# Nanobody variants against ribonuclease VapC

Target, ribonuclease VapC from Pseudomonadota: MVKPLFDTNVLVDYLNAVPEARTELQRYTEKAISIITWMEVMVGVNQDLEAATRSFLSGFDLIGVDERIAERAVSLRRNHRIKLPDAIIRATAQVHAMLLVTRNIRDFPAGDPGIRAPYKL

Starting nanobody: QLQLQESGPGLVKPSETLSLTCTVSGGSVGGIYAIWGWIRQPPGKGLEWIGHIIASGSARYNPSLENRVTISVDTSKNQFSLKLSSVTAADTAVYYCARLLFFNPEISHRGQGTLVTVSS

The predicted pose of the binder on its target:
Amino acid sequence: MVKPLFDTNVLVDYLNAVPEARTELQRYTEKAISIITWMEVMVGVNQDLEAATRSFLSGFDLIGVDERIAERAVSLRRNHRIKLPDAIIRATAQVHAMLLVTRNIRDFPAGDPGIRAPYKL
Amino acid sequence: QLQLQESGPGLVKPSETLSLTCTVSGGSVGGIYAIWGWIRQPPGKGLEWIGHIIASGSARYNPSLENRVTISVDTSKNQFSLKLSSVTAADTAVYYCARLLFFNPEISHRGQGTLVTVSS
């Protein structure tokens, strides 16, 4: 089974008690997030929930942005006109040969076999 | 589906304590990421945040009310509650219980509201 890299919206859905997000996260024992996703969740977190949220995020392999990811993200931003945070997340999955799991498949090129959109809200 | 319902007296005398309960169905008040809030709307005015609580019992309050307000959670009854002490006519409002979004105190679900009138 290809290792998943989860987009921010799936994690936020889980934190908001969306059942489909819980089901999707439970499909995988090993899973990753970009440092961008970590930052996006932590910027918005309620301070009373910070410790619980950090514990939740610690269950994911955290992938930083190195030069390979940065160069791929620049190419994605230019070629597909997606926002830079999304480009970094997609690039992270590409560089590490991971399945990008997201609710918003529209943010990415059509027909990309490296992207899974497991539910709609 | 998640539903919230306010209950409590609609009339409270000045200087007494306003006490409301929110009953949660279709979900658990004990969810570790859930944020449960009270908001109110005085006549002719906008919504005012009163405070919120998480399942651990940690609560935060509007600074203008914090010395008069207590919010609590009862996981055994799947409820959370509001007590506002020393009420005056200025506390007359429609009171709503709500589940707040994980990010920012935006409302994801809200009860239908209950009018509480403070009158002698």

The site on VapC is mostly helical and joins two stretches, Val12 to Ala17 and Glu40 to Phe56. Nonpolar residues such as Val12, Leu15, Val41, Val45 and Leu49 lie alongside polar Asn16, Asn46, Gln47 and Asp48, with Val45 and Asn46 in a loop between helices.

The starting nanobody reaches this surface with all three of its binding loops, CDR1, CDR2 and CDR3. Numbering is sequential along each chain and follows no antibody scheme. All structures and effects on binding described here are computed, and none is measured. Each mutant is compared with the baseline, the best design up to that point.

## F103R

Arginine replaces Phe103 in CDR3, whose ring lies against target Val12, Val41 and Gly44. The mutant ranks about level with the baseline, and phenylalanine stays. Arg103 keeps Gly44 and hydrogen-bonds to the backbone of target Glu40, while binder Phe102 picks up Val41. These gains plausibly offset the nonpolar contact lost with the ring.

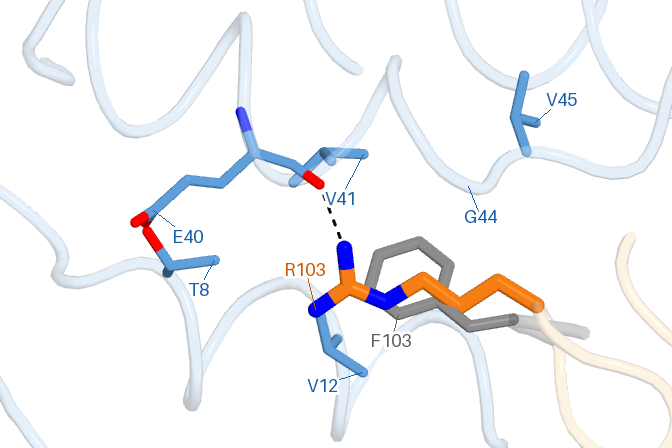
F103R near target Val12, Glu40, Val41 and Gly44, with the old side chain gray, the new one orange and target residues blue. Only one of the repeated predictions is pictured each time, with dashes for its possible hydrogen bonds; a bond that most other predictions lack is treated as absent in the text.

## F103M

The same ring, resting on target Val12, Val41 and Gly44, gives way to methionine. Predicted affinity rises, and this mutant becomes the baseline. Met103 has the same partners, so the contacts alone do not explain the gain. A flexible nonpolar chain may follow the surface more closely than a rigid ring.

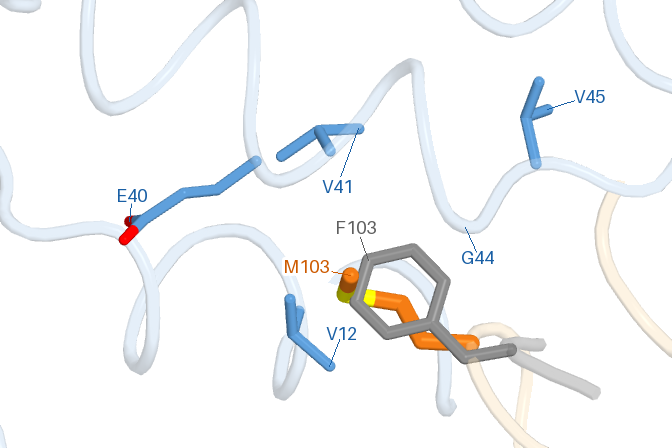
F103M beside target Val12, Val41 and Gly44.

## S58D

Ser58 in CDR2, which only grazes target Asp48, becomes aspartate. The calculation strongly disfavors the replacement, and serine is kept. The mutant has no reliably modelled position on VapC. A likely cause is repulsion between the new carboxylate and that of Asp48.

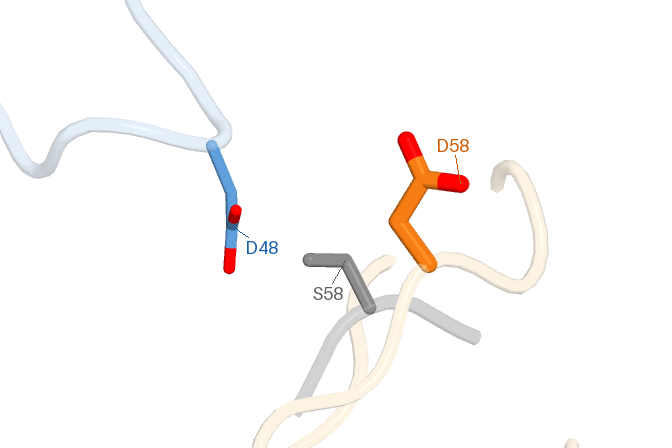
S58D with target Asp48.

## F102M

Methionine replaces Phe102 in CDR3. The ring sits among target Leu15, Val45, Leu49 and Thr53, and the residue's backbone hydrogen-bonds to target Asn16. This mutant ranks far worse and is dropped. No dependable complex emerges, so its contacts are unknown. Methionine keeps the nonpolar character, which suggests that shape or rigidity also matters here.

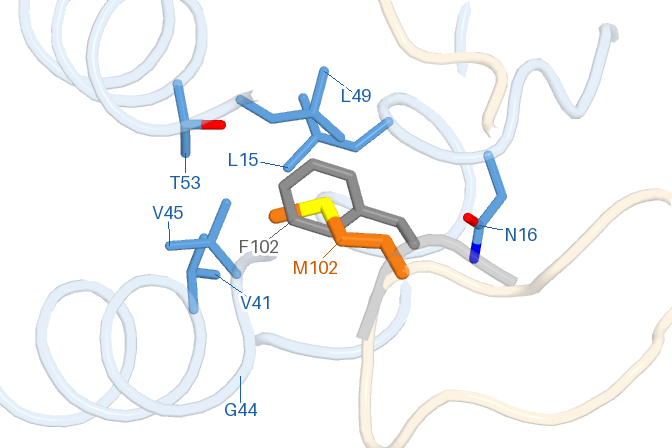
F102M among target Leu15, Asn16, Val45, Leu49 and Thr53.

## M103H

Binder Met103, in contact with target Val12, Val41 and Gly44, changes to histidine. Predicted affinity is essentially unchanged, so methionine remains. His103 loses Val12 but still meets Val41 and Gly44, and adds a hydrogen bond to the Val41 backbone. As with arginine, a bond to the target's main chain seems to compensate for reduced nonpolar contact.

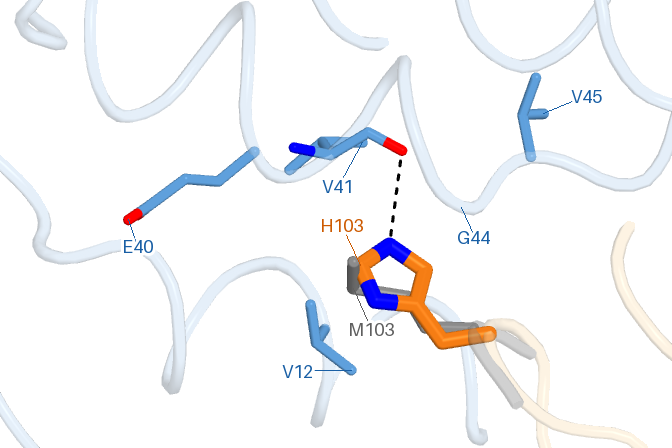
M103H next to target Val12, Val41 and Gly44.

## L101R

Leu101 in CDR3 has only marginal contact with target Asn16, and is replaced by arginine. The mutant ranks worse, leaving the baseline as it is. Arg101 brushes Asn16 just as lightly, so the contacts offer no explanation. Leucine may help support the loop in a way that a long, charged side chain cannot.

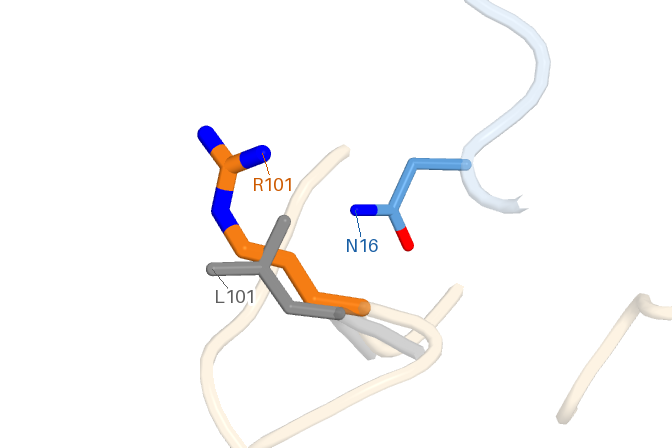
L101R beside target Asn16.

## Y33F

This replacement removes the hydroxyl from Tyr33 in CDR1, which leans on target Tyr14, Leu15 and Ala52. The calculation has no clear preference, and tyrosine is retained. Phe33 keeps those partners and also reaches target Thr53 and Phe56. The hydroxyl appears dispensable, and touching more residues does not by itself improve the ranking.

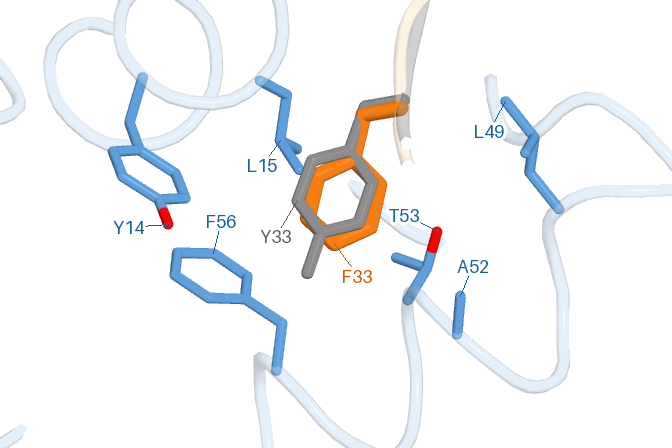
Y33F with target Tyr14, Leu15, Ala52, Thr53 and Phe56.

## F102L

Leucine takes the place of binder Phe102, which contacts target Leu15, Val45, Leu49 and Thr53 and bonds through its backbone to Asn16. Predicted affinity falls sharply, and the replacement is discarded. The nanobody's placement becomes uncertain. Like methionine, leucine may give up the fit of the flat ring without offering another good fit in return.

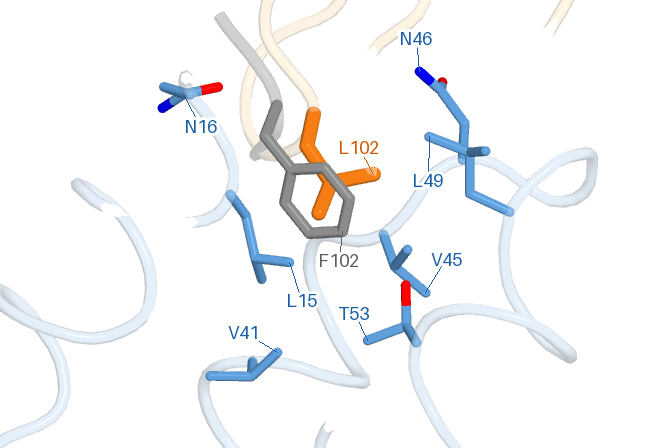
F102L near target Leu15, Asn16, Val45, Leu49 and Thr53.

## M103W

Tryptophan replaces binder Met103 over target Val12, Val41 and Gly44. The result ranks far worse, so Met103 stays. There is no trustworthy model of the bound mutant to inspect. Since phenylalanine, histidine and arginine are all accommodated here, the broad, rigid double ring is probably too bulky for the space.

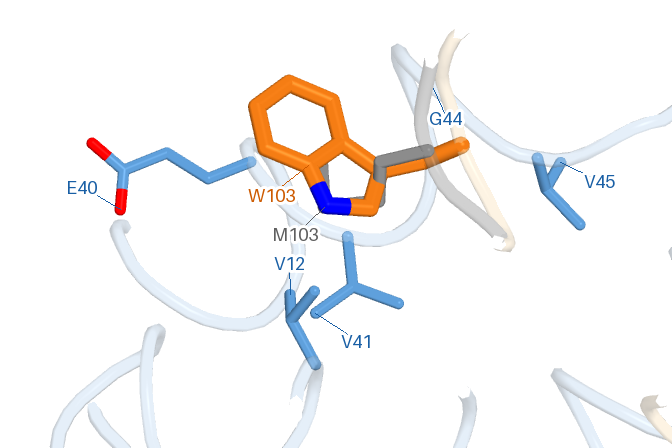
M103W with target Val12, Val41 and Gly44.

## F102V

Binder Phe102 becomes valine, removing the ring that meets target Leu15, Val45, Leu49 and Thr53 beside the backbone hydrogen bond to Asn16. The calculation favors this mutant, and it is the new baseline.

Val102 lies against Leu15, Asn16 and Leu49, keeps the Asn16 bond, and forms a main-chain to main-chain hydrogen bond with target Asn46. Elsewhere, binder Met103 gains target Val45, and binder Ile54 loses target Leu49. Unlike methionine and leucine, valine is short and branches at the β-carbon, next to the backbone. That shape suits an extended main chain and may let CDR3 come close enough to pair with the target loop.

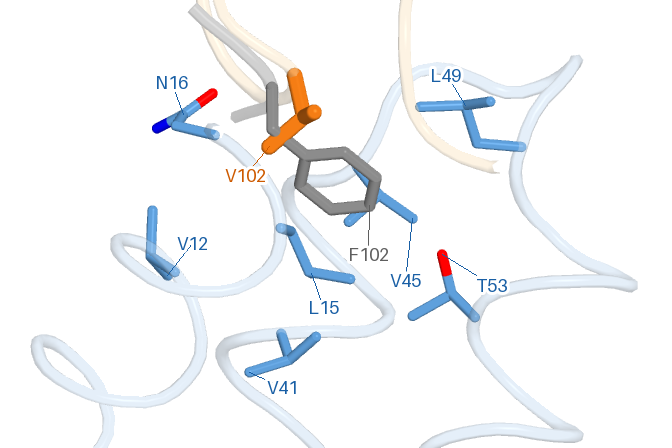
F102V among target Leu15, Asn16, Val45, Leu49 and Thr53.

## P105L

Pro105 in CDR3, which has no persistent contact with VapC, is replaced by leucine. The mutant ranks better and is carried forward. Leu105 only skims target Asn46, and binder Met103 loses target Val41, so direct contacts hardly account for the gain. Removing proline's backbone constraint may let the loop settle more comfortably.

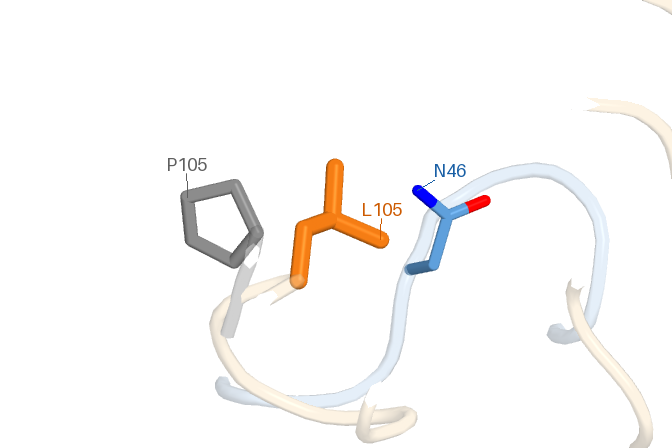
P105L near target Asn46.

## V102F

With Leu105 in place, phenylalanine returns to binder position 102. The outgoing valine touches target Leu15, Asn16 and Leu49, and its backbone bonds to Asn16 and Asn46. Predicted affinity falls, and valine is kept.

The ring regains target Val45 and Thr53, but the Asn46 bond disappears. Binder Ile35, Leu101 and Met103 lose target Asn46, Asn16 and Val45, respectively. These losses apparently outweigh a new hydrogen bond from binder Ser58 to target Asp48 and the return of Met103 to target Val41.

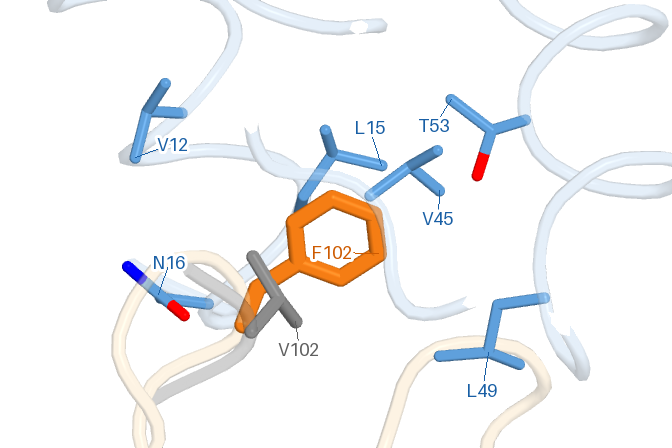
V102F beside target Leu15, Asn16, Val45, Leu49 and Thr53.

## S58K

Lysine replaces binder Ser58, which is just within reach of target Asp48. Predicted affinity rises, and Lys58 joins the baseline. The longer side chain rests against Asp48. No salt bridge is modelled between them, but charge attraction is a reasonable inference, as aspartate at the same position has the opposite effect.

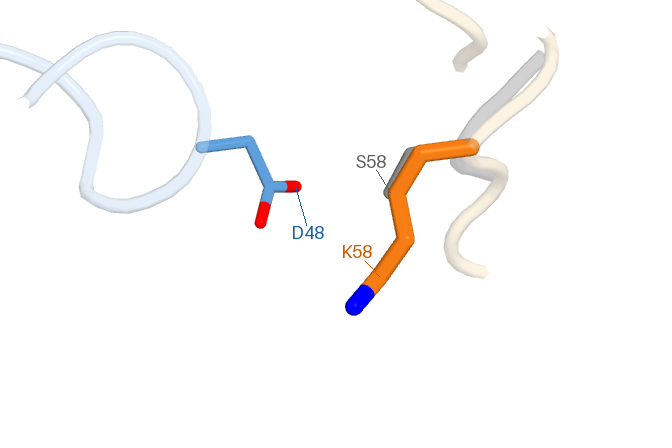
S58K next to target Asp48.

## I54R

Ile54 in CDR2, now in contact with target Asp48 alone, changes to arginine. This mutant is heavily disfavored and is set aside. The calculation cannot settle on a bound arrangement. Closeness to Asp48 is evidently not enough to make a positive charge useful: position 54 may lack room for arginine, or the charge may crowd binder Lys58 and Arg60.

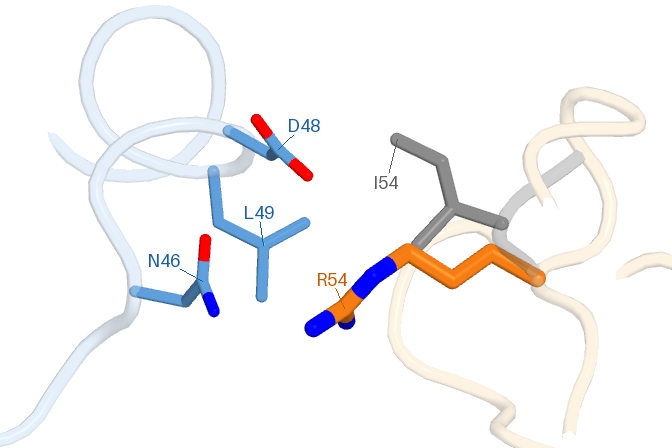
I54R with target Asn46, Asp48 and Leu49.

## Y33L

Binder Tyr33, which in this baseline lies against target Leu15, Ala52 and Phe56, becomes leucine. Predicted affinity drops steeply, so tyrosine remains. The modelled complex is too uncertain to yield contacts. Given that phenylalanine is tolerated in an earlier baseline, this patch probably needs the reach and flat face of an aromatic ring.

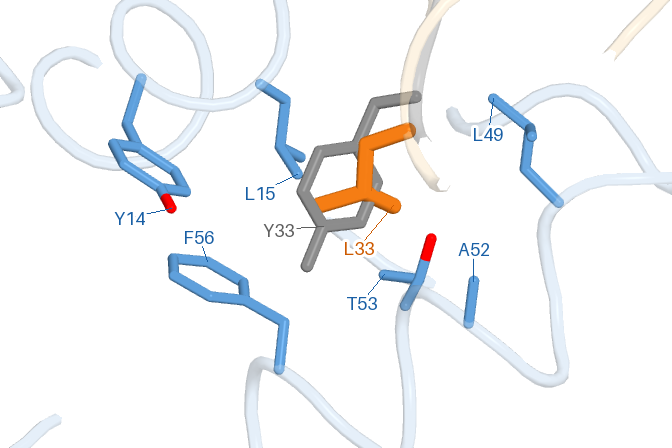
Y33L near target Leu15, Ala52 and Phe56.

## L101H

Histidine replaces binder Leu101, which by now sits against target Asn16. The mutant ranks far below the baseline and is not kept. It has no well-defined binding geometry. With arginine also disfavored here, the position seems to prefer a nonpolar side chain despite its polar neighbor on the target, perhaps to maintain the shape of CDR3.

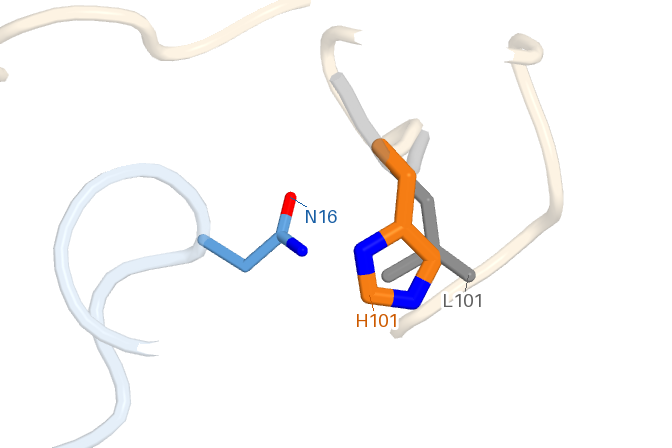
L101H laid onto the earlier design's pose, beside target Asn16.

## V102F

Phenylalanine again replaces binder Val102, this time with Lys58 present. Here valine contacts target Leu15, Asn16, Val45 and Leu49, with backbone bonds to Asn16 and Asn46. The mutant ranks worse, and the baseline holds.

The ring reaches target Thr53 and binder Met103 recovers target Val41, but the Asn46 bond is lost once more. Binder Ile35, Arg60 and Leu101 also stop resting against target Asn46, Asp48 and Asn16, respectively. The recurring pattern suggests that the ring holds CDR3 away from the target loop.

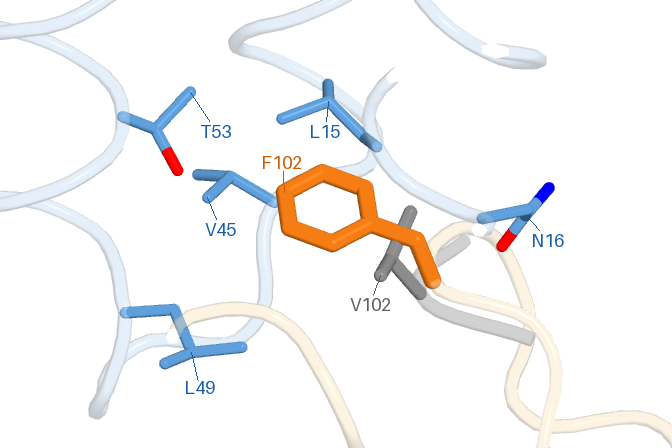
V102F with target Leu15, Asn16, Val45, Leu49 and Thr53.

## V102I

Isoleucine adds one carbon to binder Val102, which meets target Leu15, Asn16, Val45 and Leu49 and bonds through its backbone to Asn16 and Asn46. The two designs rank about equally, and valine stays. Ile102 preserves all these interactions, while binder Met103 gains target Val41 and binder Arg60 no longer lies against target Asp48. As leucine, its isomer, fares badly in an earlier baseline, β-branching is the likely feature behind the fit.

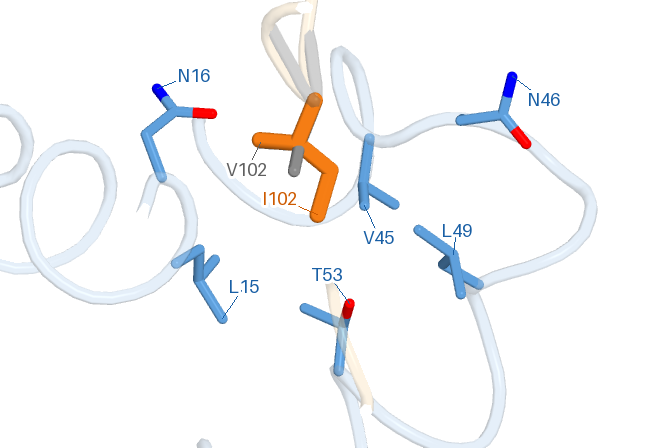
V102I among target Leu15, Asn16, Val45, Asn46 and Leu49.

## S58K, F102V, F103M and P105L together

The best design of the series carries these four replacements and ranks far better than the start, with a confidently predicted interface.

Its sequence: QLQLQESGPGLVKPSETLSLTCTVSGGSVGGIYAIWGWIRQPPGKGLEWIGHIIASGKARYNPSLENRVTISVDTSKNQFSLKLSSVTAADTAVYYCARLLVMNLEISHRGQGTLVTVSS

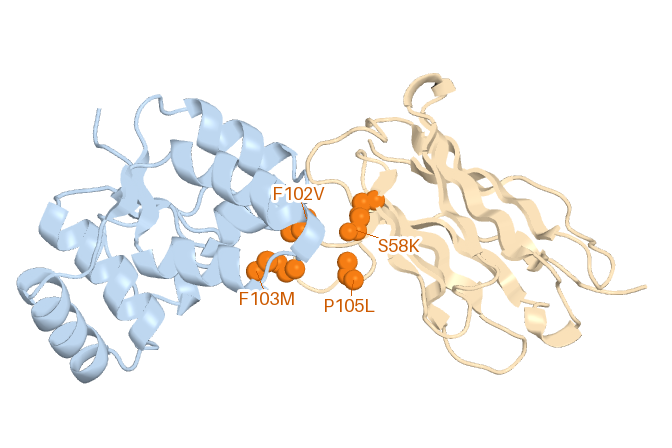
The whole complex, with VapC pale blue, the nanobody pale orange and the side chains that differ from the start as orange spheres.

## What VapC wants from a binder

In CDR3, the predictions favor a β-branched residue at position 102, valine or isoleucine. It covers target Leu15, Val45 and Leu49 while its backbone bonds to target Asn16 and Asn46. Position 103 suits methionine against target Val12, Gly44 and Val45, with histidine comparable where tested. Leucine is preferred at 101, and over proline at 105, possibly for the sake of loop shape.

In CDR1, the predictions favor an aromatic ring at 33, facing target Leu15, Ala52 and Phe56. In CDR2 they favor isoleucine at 54 and lysine at 58, both beside target Asp48. Binder Arg60 forms a salt bridge with that aspartate, and binder Ile35 meets target Asn46 and Leu49, though neither binder position is varied.

Predicted affinity suffers most from aspartate at binder position 58, arginine at 54, leucine at 33, histidine at 101, methionine or leucine at 102, and tryptophan at 103. Arginine at 101 and phenylalanine at 102 are also disfavored, though less severely.